# Substitutions in a nanobody against a cupin domain

The target was a Cupin 2 domain-containing protein from Alteromonadales.

Target sequence: MKVNNLFNPLPTLGDDEHFQTLLKNENVHIERIVSLGHSTADGQWYDQVQDEWVVLLTGAATLAFAEGKTVDMKAGDHIHLPAGCKHKVASTTEKEHSVWLAVHFPPST

Starting nanobody, numbered sequentially along the chain: EVQLVESGGGLVQAGGSLRLSCVASGIPDGYYRLAWYRQPPGNERDWVATIYYSVTRLADSVKGRFTVSRDNAKNTLYLQMNSLEPEDTATYYCWDHFDEIWGQGTLVTVSS

Co-folded model of the target and the binder:
């Protein structure tokens, strides 16, 4: 068994945010996401077949939803994004890395 | 097991178009993160495009000329390349982020 750290090492970021699978099986996929000013492209929405629970561990971000609402997130904030809930990352801060921990799992009945 | 097989590369004149295909097998429907990378001769691999769920991203160097899309029924990722330039000459690779698997690559040569 190896002990790893979500904040070290942080990736070098370019045009795209960085995704890393931490754990994956038939029932769950856990990933670290690292952003620095990245956002979802205009006119695009995530429309996921899986449920997602995501926590922002560092940084700051704004999520937007297809019905027009936005949610501001700061470090420590977490949210459940049910399958089919159209959302996007409207912004992430350019001042520091935004480190996310995301858990994807099948929707419940 | 996951396997990625690219095709569609070839020789094309500047200003021309090509469509690359990446056939993916062993990947769950609807939940994967796939990408195109390219390696110009004598250089490192550079990111070109990614698709994750319903969202796509493109490198700034190819925006407006390239598009990425997916046909889930065929488990196939596409890269449509328009207005090709000699600088687009490279071996193009498909990458599966979740399984960390590369395809074998397909060569694109753009002549002036």
């Amino acid at each position: 068994m190896k002990v790893n750290n979500l904040f070290n090492p942080l990736p070098t970021l370019g045009d795209d945010e960085h995704f890393q699978t931490l754990l994956k099986n038939e029932n769950v996929h856990i990933e670290r996401i690292v952003s620095l000013g990245h956002s979802t492209a205009d006119g695009q929405w995530y429309d996921q077949v899986q449920d997602e629970w995501v926590v922002l561990l560092t940084g700051a971000a704004t999520l937007a939803f297809a019905e027009g609402k936005t949610v501001d997130m700061k470090a420590g904030d977490h949210i459940h994004l049910p399958a089919g809930c159209k959302h996007k990352v409207a912004s992430t801060t350019e001042k520091e890395h935004s480190v996310w921990l995301a858990v994807h799992f099948p929707p419940s009945t | 097991e996951v396997q990625l097989v690219e095709s569609g590369g070839g020789l094309v004149q500047a200003g021309g178009s090509l469509r690359l295909s990446c056939v993916a097998s062993g990947i769950p429907d609807g939940y994967y993160r796939l990408a195109w990378y390219r390696q110009p001769p004598g250089n490192e691999r550079d990111w070109v495009a990614t698709i994750y769920y319903s969202v796509t991203r493109l490198a700034d160097s190819v925006k407006g000329r390239f598009t990425v899309s997916r046909d889930n029924a065929k488990n196939t990722l596409y890269l449509q390349m328009n207005s090709l330039e000699p600088e687009d000459t490279a071996t193009y690779y498909c990458w599966d982020h979740f399984d960390e698997i590369w395809g074998q690559g397909t060569l694109v040569t753009v002549s002036s």

The structures here were computed, so every effect on binding is a prediction, not a measurement.

## Tyr31→Asp/Thr50→Leu

We begin with binder Tyr31, in CDR1, which rested against target Gln50, and binder Thr50, in CDR2, which grazed target Asp16. The models flagged this variant as probably far looser than the starting design. No reliable pose emerged, and either substitution could have been responsible.

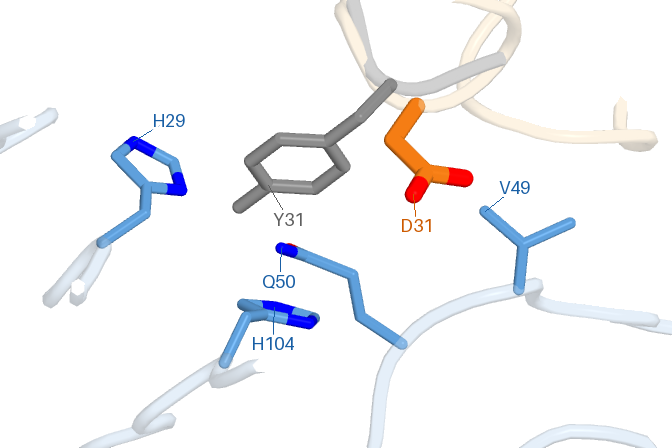
Tyr31→Asp near target His29, Val49, Gln50 and His104, with the old side chain gray, the new one orange and target residues blue. Only one of the repeated predictions is pictured each time, with dashes for its possible hydrogen bonds; the text counts only contacts that most of the models share.

## His97→Ser/Asp99→Glu

In CDR3, His97 brushed target Phe19 and Thr21, while Asp99 formed a salt bridge with target Lys24. Introduced into the working design, this pair produced no net change in predicted binding and was not kept. Glu99 preserved the bridge, and the Ser97 backbone hydrogen-bonded to target Thr21. Binder Tyr52, however, lost hydrogen bonds to target Glu31 and His104, so gains and losses may have cancelled.

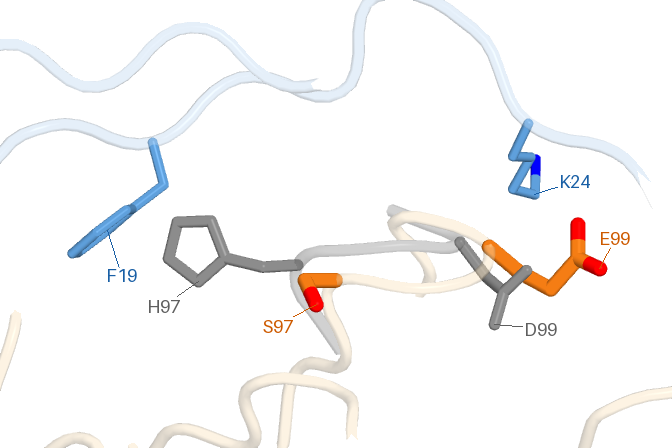
His97→Ser/Asp99→Glu beside target Phe19 and Lys24.

## Arg33→Asp/Tyr52→Met/Tyr53→Leu

Binder Arg33 and Tyr52 both lay against target Phe19. Tyr52 also hydrogen-bonded to target Glu31 and His104, and binder Tyr53 touched target Tyr46, Gln48 and His104. Introducing these substitutions sharply lowered predicted affinity. The pose was uncertain, but removing two rings and placing an acid near target Glu31 could both have hurt.

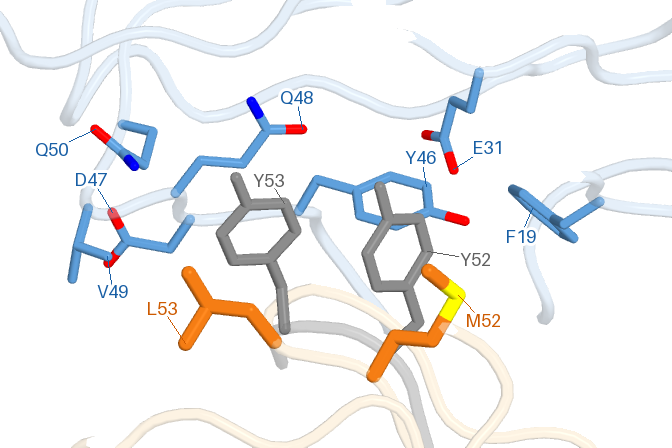
Tyr52→Met/Tyr53→Leu overlaid on the earlier pose, near target Phe19, Glu31 and Tyr46.

## Gly30→Met/Ser54→Gly/Arg57→Lys

Binder Gly30 skimmed target Val49, and binder Ser54 hydrogen-bonded to the target backbone at Trp45 and Asp47. Binder Arg57 paired with target Asp16 and bonded to the backbone of target Asp15 and Ser39. This variant was flagged as probably looser than the working design.

The pose shifted, and Met30 reached target Asn27, Val28 and Gln50. Lys57 kept the salt bridge, but the hydrogen bonds from positions 54 and 57 to the target backbone disappeared. Charge alone may not replace arginine's branched, hydrogen-bonding tip.

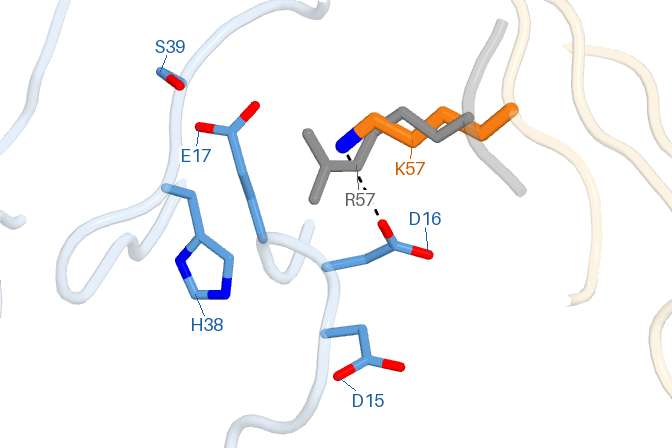
Arg57→Lys beside target Asp15, Asp16 and Ser39.

## Thr50→His/Tyr53→His/Val55→Phe

All three sites lay in CDR2: Thr50 near target Asp16, Tyr53 against target Tyr46, Gln48 and His104, and Val55 against target Thr40 and Tyr46. Together, the substitutions produced a large loss in predicted binding. The binder could not be placed reliably; crowding by Phe55 was one possible cause.

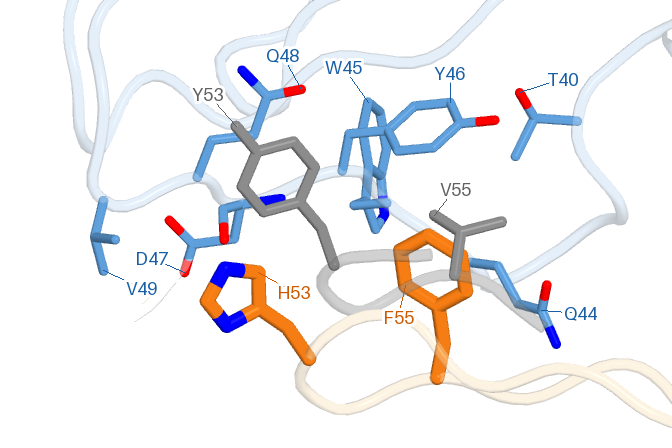
Tyr53→His/Val55→Phe near target Thr40, Tyr46 and Gln48.

## Tyr52→Asp/Tyr53→Pro/Asp99→Phe

Here the binder's two tyrosines hydrogen-bonded to target His104 were replaced, along with its partner for target Lys24. Predicted affinity fell steeply, and no trustworthy pose remained. Asp52 may have repelled target Glu31, proline may have distorted the loop, and Phe99 could not form a salt bridge.

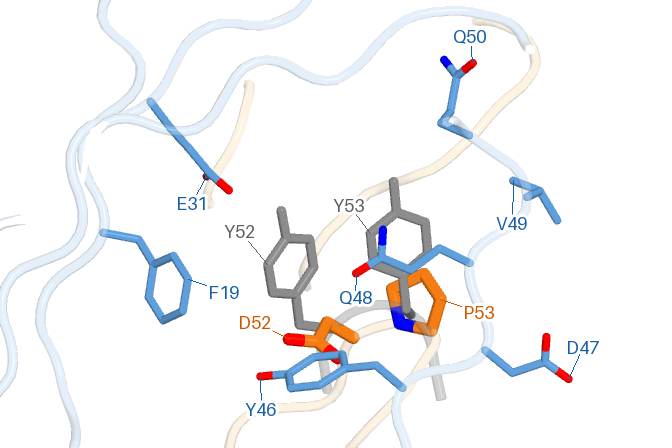
Tyr52→Asp/Tyr53→Pro overlaid on the earlier pose, near target Phe19, Glu31 and Tyr46.

## Thr50→Leu

Now consider this substitution alone, at the binder's light contact with target Asp16. The models marked it as probably looser than the working design, without settling on a pose. Leucine offered a carboxylate no polar partner, which plausibly explained the loss.

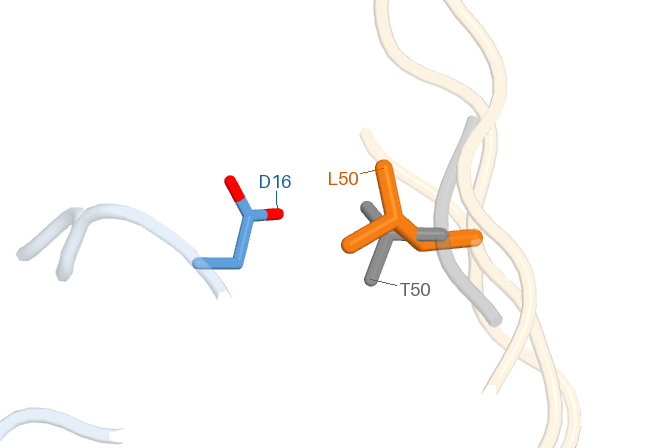
Thr50→Leu beside target Asp16.

## Tyr31→Asn/Val55→Glu

Binder Tyr31 leaned on target Gln50, and binder Val55 on target Thr40 and Tyr46. Introduced into the working design, these substitutions caused a large predicted loss in binding. The pose was unresolved, though both had swapped a packing surface for a more polar group.

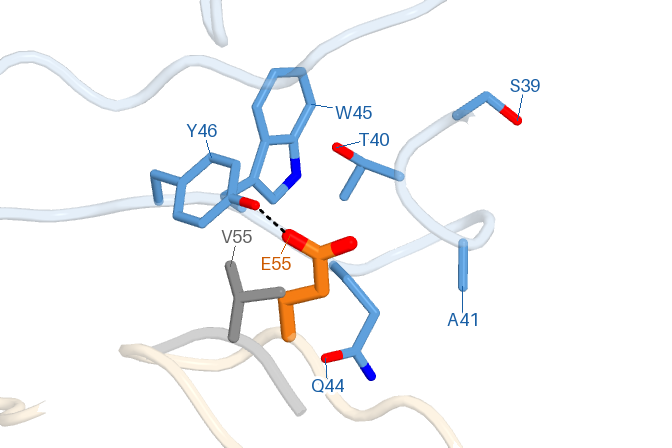
Val55→Glu near target Thr40, Trp45 and Tyr46.

## Tyr52→Met/Ser54→Arg/Ala59→Asn

Within CDR2, Tyr52 met target Phe19, Glu31 and His104, Ser54 bonded to the backbone of target Trp45 and Asp47, and Ala59 grazed target Asp15. Introducing this set greatly lowered predicted affinity. With no dependable pose, the cause stayed open, although methionine could not reproduce the tyrosine's hydrogen bonds.

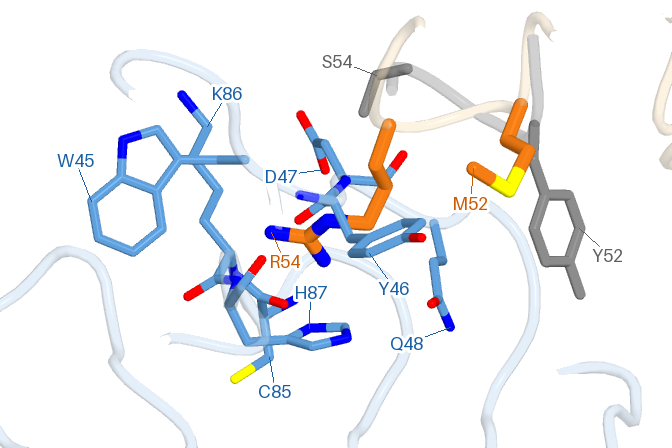
Tyr52→Met/Ser54→Arg overlaid on the earlier pose, near target Trp45, Tyr46 and Asp47.

## Tyr53→Ser/His97→Gln

Binder Tyr53 lay against target Tyr46, Gln48 and His104, hydrogen-bonding to the last, while binder His97 only skimmed target Phe19 and Thr21. This variant was flagged as probably tighter and became the working design.

Ser53 hydrogen-bonded to the backbone of target Asp47, and Gln97 both packed against target Phe19 and bonded to its backbone. Binder Tyr52 traded its former contacts for target Tyr46 and Gln48. The new backbone bonds may have outweighed the lost ring, but neither substitution was tested alone.

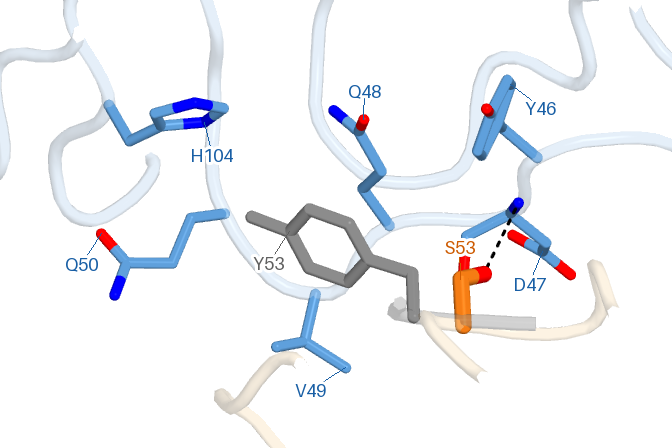
Tyr53→Ser near target Tyr46, Asp47, Gln48 and His104.

## Ser54→Trp/Val55→Ile/Arg57→Asp

Binder Ser54 now just brushed target Gln44 and Trp45, binder Val55 nestled among target Thr40, Gln44, Trp45 and Tyr46, and binder Arg57 still bridged to target Asp16. The three substitutions produced a large loss in modelled binding and no credible pose. Placing an acid opposite target Asp16 was a likely contributor.

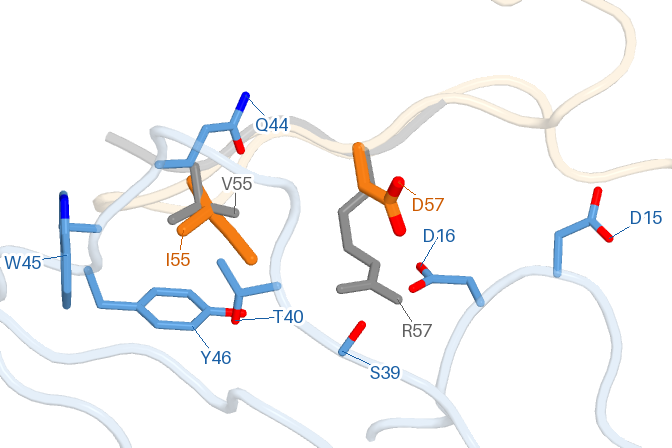
Val55→Ile/Arg57→Asp overlaid on the earlier pose, near target Asp16, Thr40 and Tyr46.

## Gly30→Ser/Val55→Thr

Binder Gly30 sat at the edge of target Val49, and binder Val55 in the niche beside target Trp45 and Tyr46. Introducing this pair sharply lowered predicted affinity, leaving the pose uncertain. Threonine matches valine's shape, so its hydroxyl may have been unwelcome, or the loop may have needed glycine's flexibility at position 30.

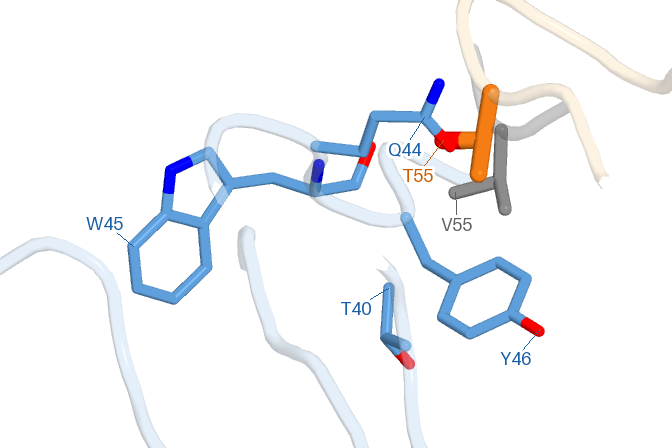
Val55→Thr overlaid on the earlier pose, among target Thr40, Gln44, Trp45 and Tyr46.

## Tyr31→Leu

By this point, binder Tyr31 touched target His29, Gln50 and His104 and hydrogen-bonded to that His29. The variant was flagged as probably far looser than the working design, with no reliable pose. Notice that this substitution stood alone: hydrophobic bulk apparently could not stand in for the ring and its hydroxyl.

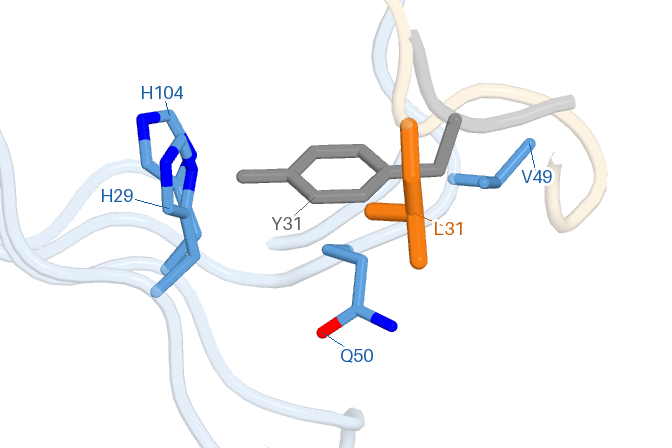
Tyr31→Leu near target His29, Gln50 and His104.

## Arg33→Lys/Arg57→His/Glu100→Asp

Binder Arg33 lay on target Phe19 and bridged to target Glu31, binder Arg57 bridged to target Asp16, and binder Glu100 grazed target Thr21. Introduced into the working design, these substitutions produced a large drop in predicted binding. No pose was dependable, but shorter side chains, including a mostly neutral histidine, may have failed to sustain the bridges.

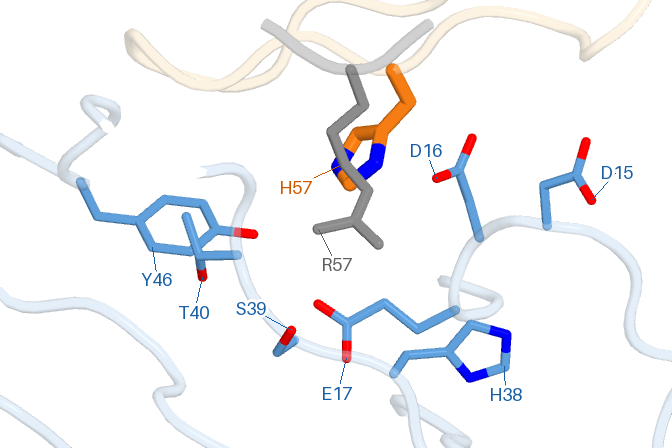
Arg57→His near target Asp15, Asp16 and Ser39.

## Gly30→Leu/Ser53→Gly/Arg57→Ile

Binder Gly30 bordered target Val49, binder Ser53 bonded to the backbone of target Asp47, and binder Arg57 engaged target Asp16 and Ser39. Introducing this trio greatly reduced predicted affinity. The placement was unresolved; losing the hydroxyl and the positive charge could each have contributed.

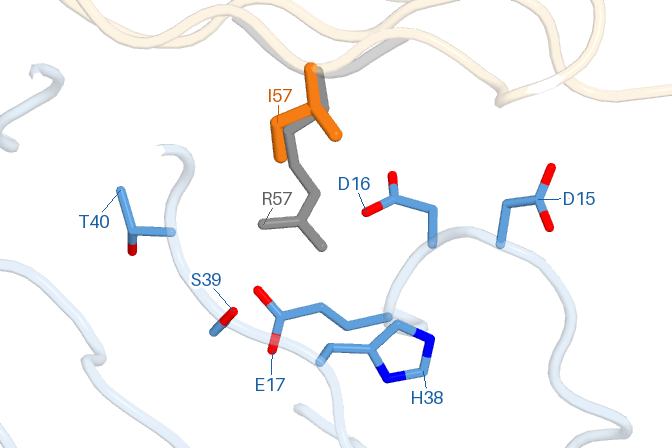
Arg57→Ile overlaid on the earlier pose, near target Asp15, Asp16 and Ser39.

## Tyr31→Met/Ser53→Val/Phe98→Leu

Binder Tyr31 and Phe98 both touched target His29, Phe98 also met target Thr21 and Lys24, and binder Ser53 bonded to target Asp47. The models flagged this variant as probably much looser and gave no firm pose. Losing Tyr31 might have sufficed, so we learned little about the other sites.

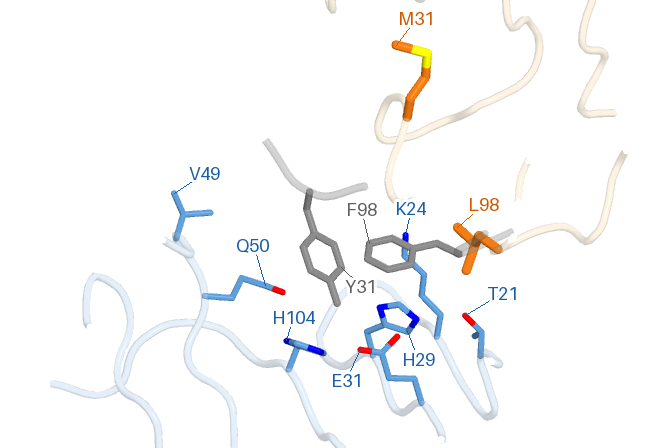
Tyr31→Met/Phe98→Leu near target Lys24, His29 and Gln50.

## Thr50→Arg

In the working design, binder Thr50 hydrogen-bonded to target Asp16. Arginine here produced a gain in predicted binding and was carried forward. It formed salt bridges with target Asp16 and Glu17 and reached target Phe19. A long, positive side chain seemed to suit this acidic loop, consistent with leucine's earlier predicted loss.

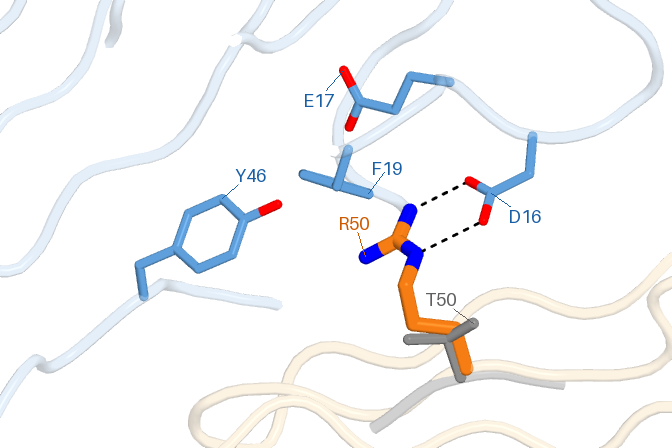
Thr50→Arg near target Asp16, Glu17 and Phe19.

## Pro28→Lys/Ser54→Phe/Phe98→Trp

Binder Pro28 had no steady contact, and binder Ser54 brushed target Gln44. Binder Phe98 rested on target Lys24 and His29, its backbone bonded to target Thr21. Introducing these substitutions raised predicted affinity, and all three were kept.

Lys28 also made no lasting contact, while Phe54 settled against target Asp47. Trp98 packed against target His29 and His104, its backbone now bonded to target Lys24. Binder Tyr31 gave up those histidines and hydrogen-bonded to target Gln50. Added aromatic surface may have helped, though individual contributions were not separated.

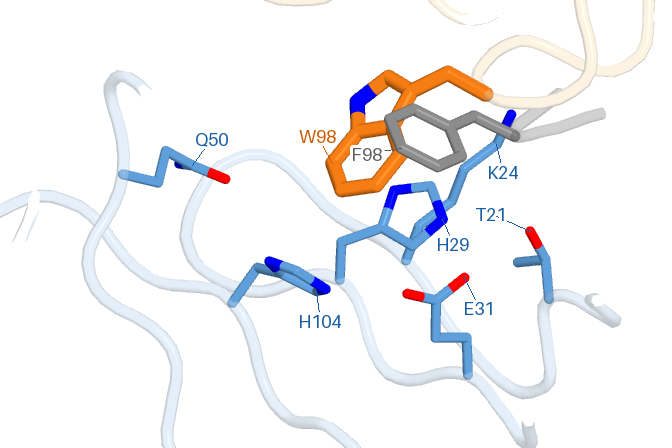
Phe98→Trp near target Lys24, His29 and His104.

## What the target wanted from a binder

The best design carried Pro28→Lys/Thr50→Arg/Tyr53→Ser/Ser54→Phe/His97→Gln/Phe98→Trp. It was predicted to bind far better than the starting nanobody, with a confidently modelled interface.

Final sequence: EVQLVESGGGLVQAGGSLRLSCVASGIKDGYYRLAWYRQPPGNERDWVARIYSFVTRLADSVKGRFTVSRDNAKNTLYLQMNSLEPEDTATYYCWDQWDEIWGQGTLVTVSS

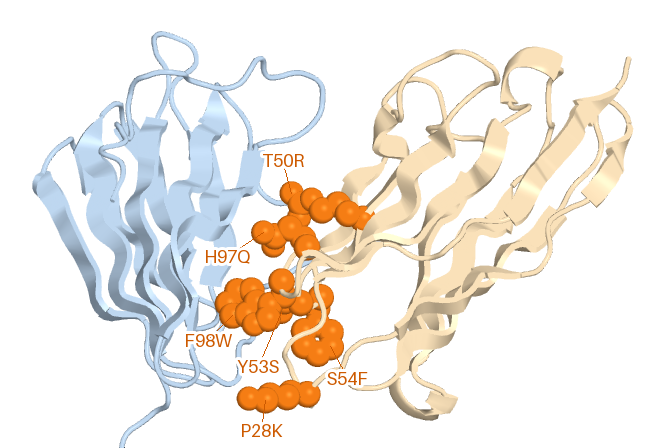
The final complex, with the target pale blue, the binder pale orange and the substituted side chains as orange spheres.

The predictions favored positive charge facing the target's acids: binder Arg50 and Arg57 at target Asp16, with Arg50 also reaching target Glu17, and binder Arg33 at target Glu31. They also favored rings, with binder Tyr31 at target Gln50 and binder Trp98 at target His29 and His104. Binder Arg33, Tyr52 and Gln97 gathered around target Phe19.

Along the target's Gln44–Asp47 loop, the favored arrangement combined compact, nonpolar Val55 and aromatic Phe54 on the binder with hydrogen bonds from its Ser53 and Thr56.

The clearest evidence came from single substitutions, which favored arginine at binder position 50 and argued against leucine there or at 31. Every variant replacing binder Gly30, Arg33, Tyr52, Val55 or Arg57 was also predicted to bind less well. Those variants all carried other substitutions, so the case for leaving these residues alone remained tentative.